Student: The target is an SRPBCC family protein from Vibrionaceae: MFEIEKIIKINAPKHRVFEALTSCREIPKYFPLKEVVSTWEVGSEVLYKGEVNGSPFTDHGTIETLEKPKFYSYRYWSDNHGTERTPENHLVISYSLSETPFGTELKLVQSNIRSEELYNLMETQVWDLLLGSLKRRFSR

The starting minibinder is: QDPYDFTEEELEKKREKIESLMEYFKKQAKDSGNKGYFFARRFLIWMEILLEKELEQVREEEEEEEEEEEEEDDDDDD

The predicted pose of the binder on its target:
């Protein structure tokens, strides 16, 4: 079982960063998605909708924790994971925000990763680009 | 320096790596029928889309800098 931790410093107030993570309008500005749909309530779904090579997709997450403006976590499963849809096979993703003198420190944790190959992809490639894109939303 | 402030060269290297990984996972999915490889491939296509946007932005910034340098080089007679 594998876990990823990434820490990034963002030059923006904590409430602005939290909004960027939990706003249907904001997320498509830095993630390559066409639409995000959610009521932003614990236990409800968050839908991440997009398109790959002209084919639409929808990923389904379930909001586990939402503590404005400091903590957001969700879990999700996709049939592309190569696993059965069971509670233990859901990936868990969390964002922790803390104030700094120059803005916000964001800590990303992705846990319950059972595939070493998925871990290596996410650890070495995916999160760096996603977090970089998020940070650049607040860059001059 | 912030490790998330990528240069054009760093973004180009990431693009090459992502394209290589896409071909690898595409072959694995075709050969094995493993659905997990389709998930990885979709993430990589996502990353390719994002990377193209980042490269366009960095290239535009470099183009603006080159125009400013050319204007400065045309100094005394202009």

Tutor: Every structure and every change in binding here is predicted rather than measured.

Student: What happens when the first round swaps arginine 42 to asparagine and glutamate 54 to leucine, both in the binder's second helix?

Tutor: A large predicted gain, so this becomes the parent sequence. Arg42 lay against target Val52 and Phe57 and paired with Asp59; Asn42 keeps only Val52. Position 54 trades a salt bridge to target Arg136 for contact with Ser133. Leucine may suit that spot because it needs no water when covered, but neither swap is tested alone.

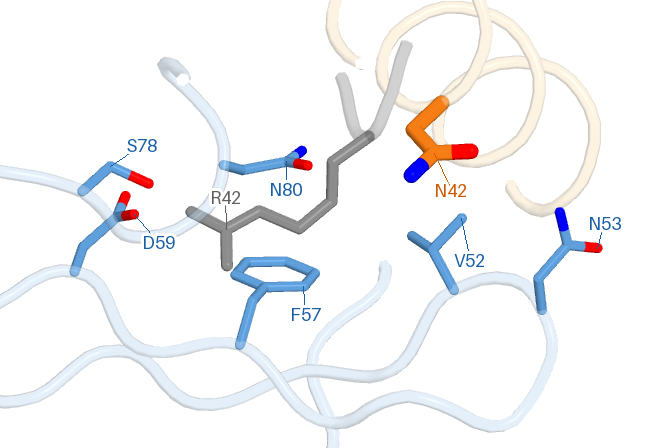
Arginine 42 to asparagine near target Val52, Phe57 and Asp59, with the old side chain gray, the new one orange and target residues blue. Here and below, any dashes link polar atoms that lie close in one sampled model; the description keeps to bonds found in a majority of the models.

Student: And phenylalanine 6 to glutamine in the opening loop, with phenylalanine 43 to valine and leucine 50 to phenylalanine in the second helix?

Tutor: No predicted change, so the parent sequence stays. Gln6 replaces ring contacts with hydrogen bonds to target Arg136 and the Leu129 backbone. Val43 leaves target Leu118, Met122 and Val126 for Leu121, while Phe50 retains the hydrophobic patch of Pro32, Leu129 and Leu130.

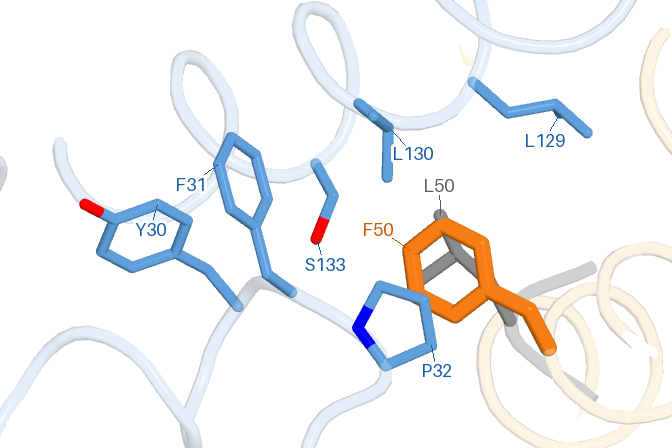
Leucine 50 to phenylalanine among target Tyr30, Pro32, Leu129 and Leu130.

Student: What about phenylalanine 43 to tyrosine, methionine 47 to phenylalanine and glutamine 57 to arginine, along the second helix?

Tutor: That is computed to be strongly unfavorable and is discarded. Tyr43 shifts toward target Asn80, Phe47 loses Leu130, and Arg57 replaces a hydrogen bond to Arg136 with contact between like charges. Repulsion or a poorly fitting ring could be responsible.

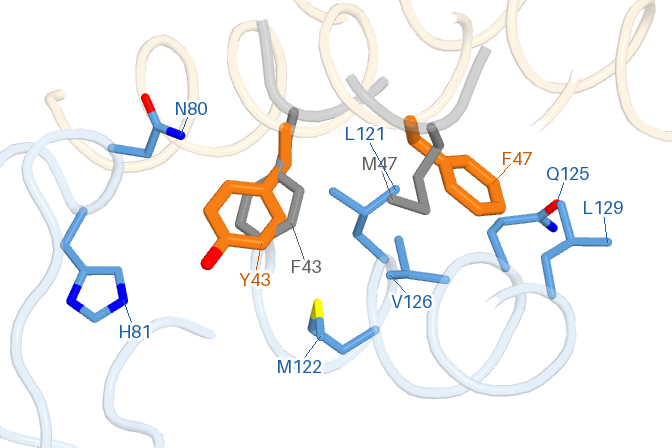
Phenylalanine 43 to tyrosine and methionine 47 to phenylalanine near target Asn80, Met122 and Val126.

Student: How do phenylalanine 43 to isoleucine, isoleucine 45 to glutamate and glutamine 57 to glutamate fare on that helix?

Tutor: They bring a predicted gain and form the new parent sequence. Ile43 exchanges hydrophobic neighbors for target His81. Position 45 leaves target Val52 to hydrogen-bond with Asn53, and Glu57 turns a hydrogen bond with Arg136 into a salt bridge. Better polar pairing plausibly helps, though the credit is shared.

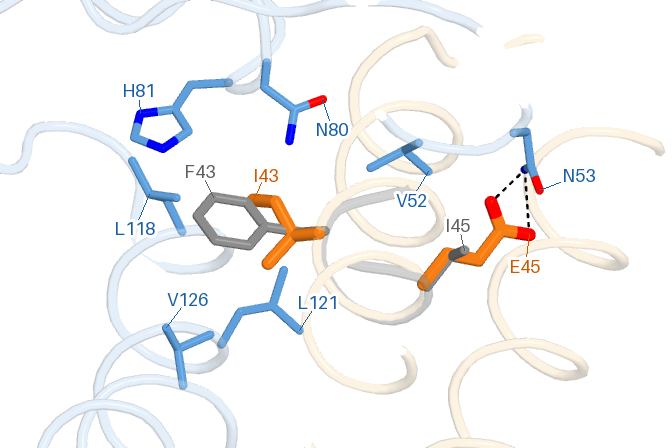
Phenylalanine 43 to isoleucine and isoleucine 45 to glutamate near target His81, Val52 and Asn53.

Student: Early in that helix, what of phenylalanine 38 to glutamine, phenylalanine 39 to glutamate and asparagine 42 to tyrosine?

Tutor: Predicted binding holds level, and the swaps are dropped. Gln38 newly bonds to the target's Asn80 backbone, Glu39 keeps His81 and Leu118, and Tyr42 bonds to Asp59. Binder Trp46, however, loses its hydrogen bond to the target's Pro32 backbone, perhaps offsetting the additions.

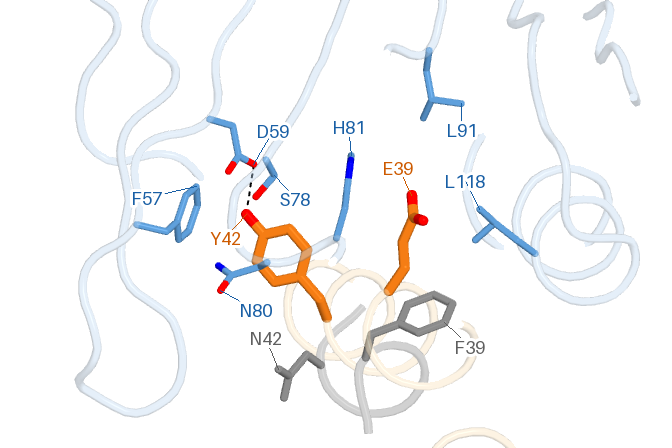
Phenylalanine 39 to glutamate and asparagine 42 to tyrosine near target Asp59, Asn80 and His81.

Student: Next is tyrosine 4 to alanine in the loop, plus tryptophan 46 to glutamate and leucine 50 to isoleucine.

Tutor: A predicted loss, so none is kept. Ala4 abandons the tyrosine's seat among target Ile8, Asp128, Leu131 and Gly132. Glu46 bonds to target Asn80 but loses Val52, Leu130 and the Pro32 backbone bond; Ile50 also loses Leu130. Removing two aromatic rings probably leaves hydrophobic surface poorly covered.

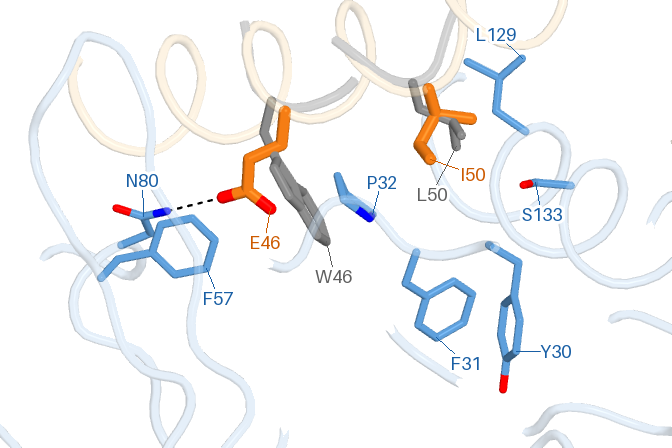
Tryptophan 46 to glutamate and leucine 50 to isoleucine near target Pro32, Phe57 and Leu129.

Student: And aspartate 2 to tryptophan in the loop, with glutamate 45 to methionine and methionine 47 to leucine?

Tutor: The computed effect is neutral, leaving the parent sequence in place. Trp2 trades a salt bridge with target Lys135 for contact with Leu129. Met45 rests against target Val52 and Asn53 without the hydrogen bond, and Leu47 keeps Val126 and Leu129. Nonpolar contacts may compensate for the lost polar ones.

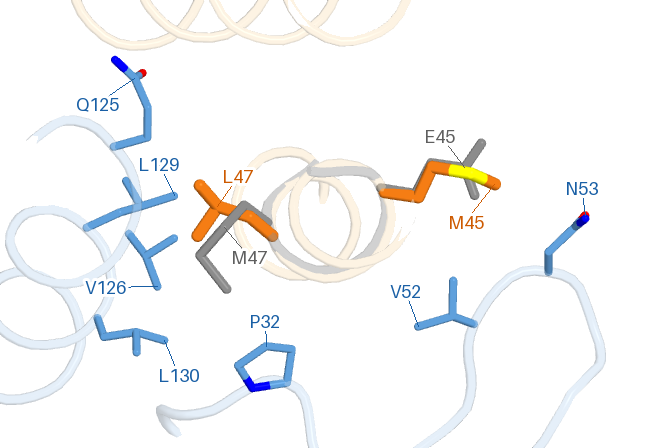
Methionine 47 to leucine and glutamate 45 to methionine near target Val126, Leu129 and Asn53.

Student: What about glutamine 28 to lysine in the first helix and glutamate 61 to aspartate in the second?

Tutor: Neither gain nor loss is predicted, and neither swap stays. Position 28 has no lasting target contact either way, and the shorter acid at 61 still pairs with target Arg136.

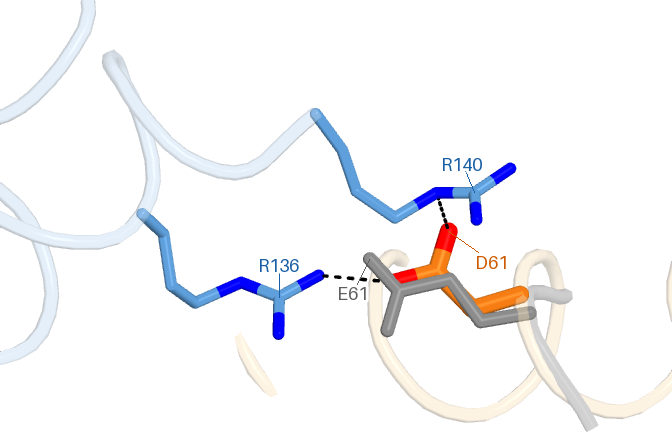
Glutamate 61 to aspartate near target Arg136 and Arg140.

Student: Then phenylalanine 25 to tyrosine in the first helix, with phenylalanine 39 to methionine and tryptophan 46 to leucine?

Tutor: Predicted binding is about the same, so we keep the parent sequence. Tyr25 adds a hydrogen bond to its target neighbor Glu117, and Met39 retains His81 and Leu118. Leu46 keeps target Val52 and Phe57 but loses Pro32 and Leu130, a cost the new bond may mask.

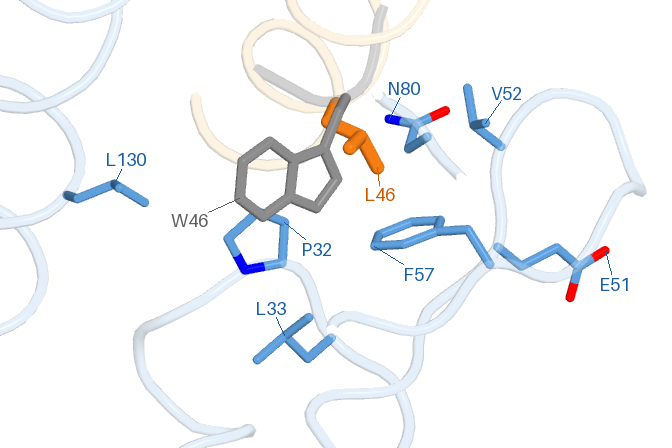
Tryptophan 46 to leucine near target Pro32, Val52, Phe57 and Leu130.

Student: How about lysine 17 to arginine in the first helix, leucine 54 to isoleucine and glutamate 61 to lysine?

Tutor: No shift is predicted, and nothing carries forward. Position 17 still only grazes target Gln125, while Ile54 keeps Ser133 and adds Arg136. Lys61 forfeits the salt bridge to target Arg136, suggesting that this pairing is dispensable.

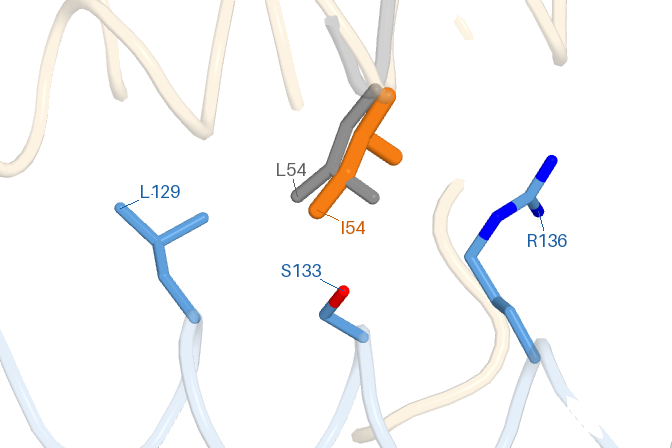
Leucine 54 to isoleucine beside target Ser133 and Arg136.

Student: And glycine 36 to leucine with phenylalanine 38 to glutamine, near the start of the second helix?

Tutor: The pair is computed to be neutral and is set aside. Leu36 merely brushes target His81 and Ser115, as glycine brushed Glu117, and position 38 makes no stable contact. Both seem peripheral.

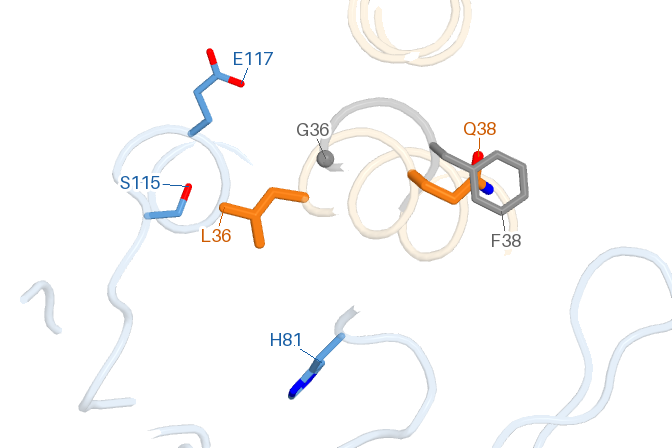
Glycine 36 to leucine and phenylalanine 38 to glutamine, with target His81, Ser115 and Glu117.

Student: What if lysine 35 to serine, on the same helix, accompanies phenylalanine 39 to glutamate and asparagine 42 to tyrosine?

Tutor: That is computed to be unfavorable and goes no further. Position 35 stays clear of the target, Glu39 loses target Gly82, and Tyr42 meets Phe57 and Asn80. The Asp59 bond from the neutral round with these same 39 and 42 swaps is absent, which might matter.

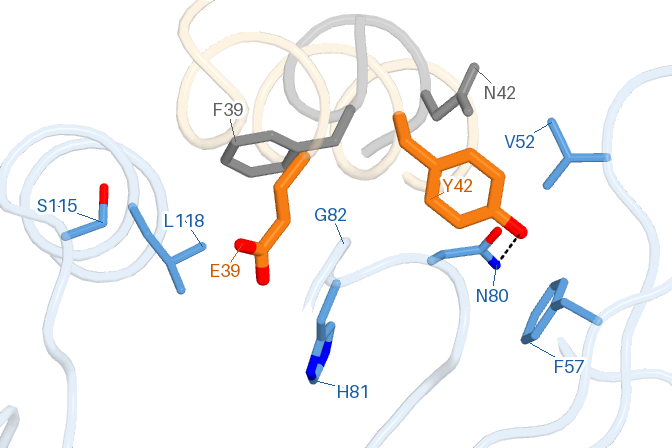
Phenylalanine 39 to glutamate and asparagine 42 to tyrosine near target Phe57, Asn80 and His81.

Student: And aspartate 5 to lysine in the loop, asparagine 42 to tyrosine and tryptophan 46 to leucine?

Tutor: The result is a predicted loss, so the parent sequence stands. Position 5 has no steady partner, and Tyr42 firms up faint contacts with target Val52 and Asn80. Leu46 loses target Leu130 and the Pro32 backbone bond. Leucine appeared in a neutral round earlier, so any cost seems to depend on the accompanying swaps.

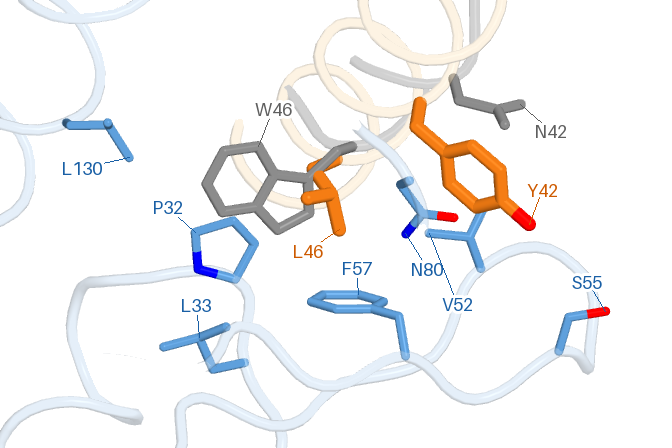
Tryptophan 46 to leucine and asparagine 42 to tyrosine near target Pro32, Val52 and Asn80.

Student: What does glutamine 28 to lysine do alongside isoleucine 49 to glutamine in the second helix?

Tutor: Predicted binding is unchanged, and both are dropped. Lys28 again finds no partner. Ile49 only skimmed target Pro32 and Glu51, while Gln49 bonds to the Glu51 backbone, perhaps merely replacing a bond to water.

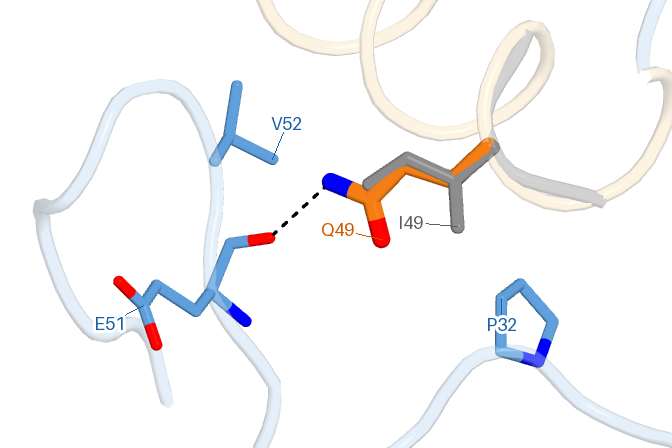
Isoleucine 49 to glutamine near target Pro32 and Glu51.

Student: Now tyrosine 37 to asparagine, leucine 50 to methionine and glutamate 61 to tyrosine, all in the second helix?

Tutor: A large predicted loss rules them out. Asn37 and Tyr61 gain hydrogen bonds to target Glu117 and Arg140 respectively, but the Arg136 bridge from 61 goes. Met50 loses target Leu129, as do binder Phe6 and Lys14. Uncovering that leucine may contribute.

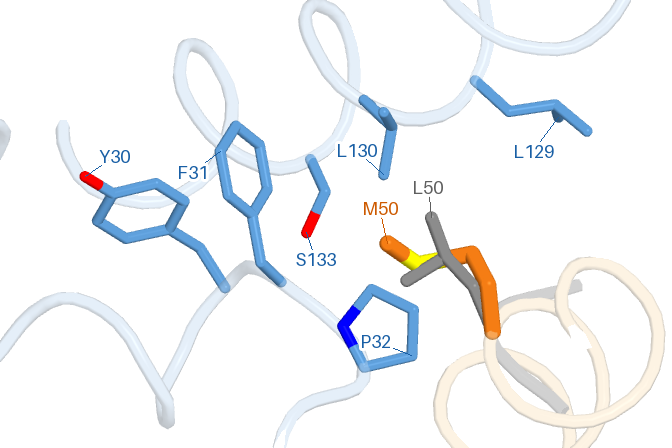
Leucine 50 to methionine near target Pro32, Leu129, Leu130 and Ser133.

Student: And lysine 17 to tyrosine with tryptophan 46 to phenylalanine?

Tutor: These are computed to be unfavorable and are not retained. Tyr17 settles against target Gln125, while binder Leu21 and Leu44 lose it. Phe46 keeps target Pro32, Phe57 and Leu130 but lacks the indole NH to bond with the Pro32 backbone. Either disruption could be costly.

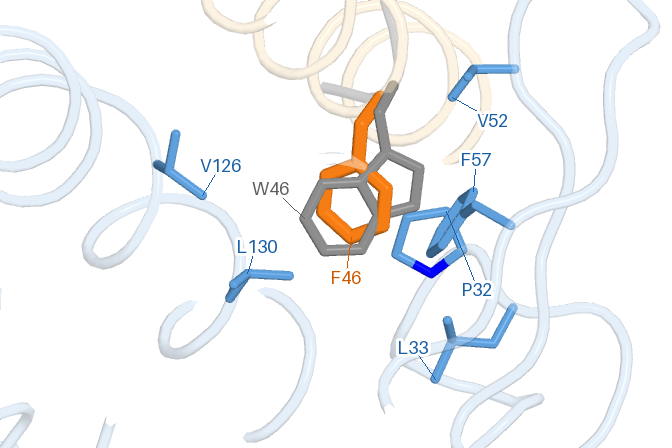
Tryptophan 46 to phenylalanine among target Pro32, Phe57, Val126 and Leu130.

Student: What about aspartate 5 to proline and methionine 47 to histidine?

Tutor: There is a predicted loss, and both are left behind. Pro5 has no steady target contact, though it could restrict the loop. His47 keeps target Val126 and Leu130 but loses Leu129; a polar ring probably suits this oily patch less than methionine.

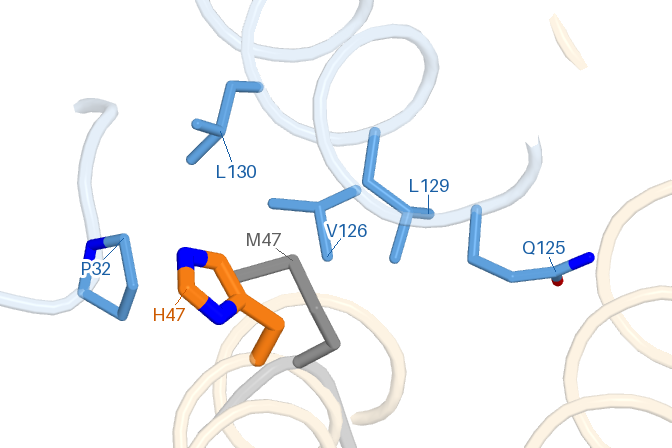
Methionine 47 to histidine near target Val126, Leu129 and Leu130.

Student: How do phenylalanine 39 to asparagine, leucine 50 to tyrosine and leucine 54 to tryptophan fare?

Tutor: They are discarded after a large predicted loss. Asn39 leaves target His81, Gly82 and Leu118 for Asn80, and Trp54 adds Arg136. Tyr50 bonds to target Ser133 and the Tyr30 backbone but loses Leu129 and Leu130. The new bonds apparently cannot repay the lost hydrophobic contact.

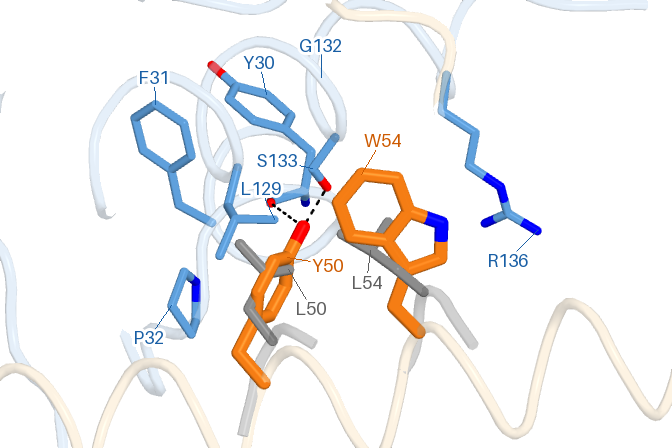
Leucine 50 to tyrosine and leucine 54 to tryptophan near target Tyr30, Ser133 and Arg136.

Student: And phenylalanine 39 to methionine with alanine 40 to glycine, in the second helix?

Tutor: That is computed to be strongly unfavorable, so the parent sequence remains. The local contacts explain little: Met39 keeps target His81 and Leu118, and position 40 hardly reaches the target either way. Since Met39 appeared in a neutral round, glycine destabilizing the helix is a reasonable suspicion.

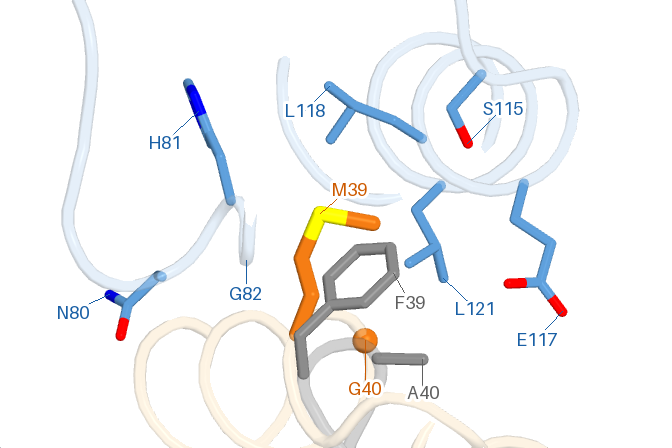
Phenylalanine 39 to methionine and alanine 40 to glycine near target His81, Leu118 and Leu121.

Student: Which design is best overall?

Tutor: The fourth round's, carrying Asn42, Ile43, Glu45, Leu54 and Glu57, with a large predicted gain over the start and a confidently modelled interface: QDPYDFTEEELEKKREKIESLMEYFKKQAKDSGNKGYFFARNILEWMEILLEKLLEEVREEEEEEEEEEEEEDDDDDD

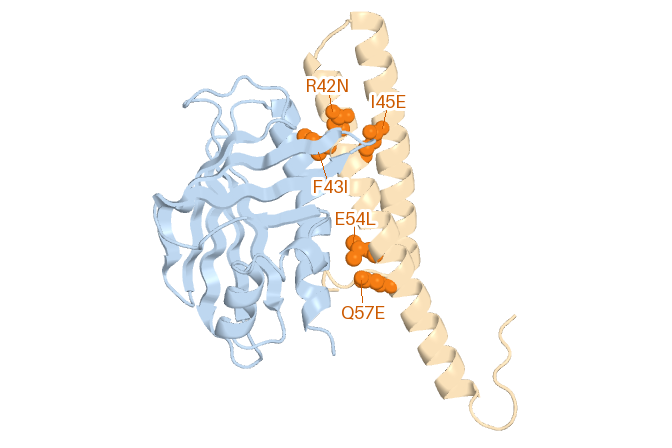
The final complex, target pale blue and binder pale orange, with side chains that differ from the start as orange spheres.

Student: What does this target want from a binder?

Tutor: The predictions favor a hydrophobic core on the second helix, with Trp46, Met47 and Leu50 covering target Pro32, Phe57, Val126, Leu129 and Leu130, and tryptophan also bonding to the backbone. Leucine at 47 or phenylalanine at 50 appears tolerable. Binder Tyr4 and Phe6 extend the nonpolar cover from the loop, and Phe39 meets target His81 and Leu118.

Around that core, they favor modestly sized Asn42 and Ile43, leucine or isoleucine at 54, Glu45 toward target Asn53, and Glu57 facing target Arg136. Because swaps come in groups, individual preferences remain inferences.

They argue against polar replacements in the core, a positive charge at 57, glycine at 40, and new hydrogen bonds bought at the expense of hydrophobic contact.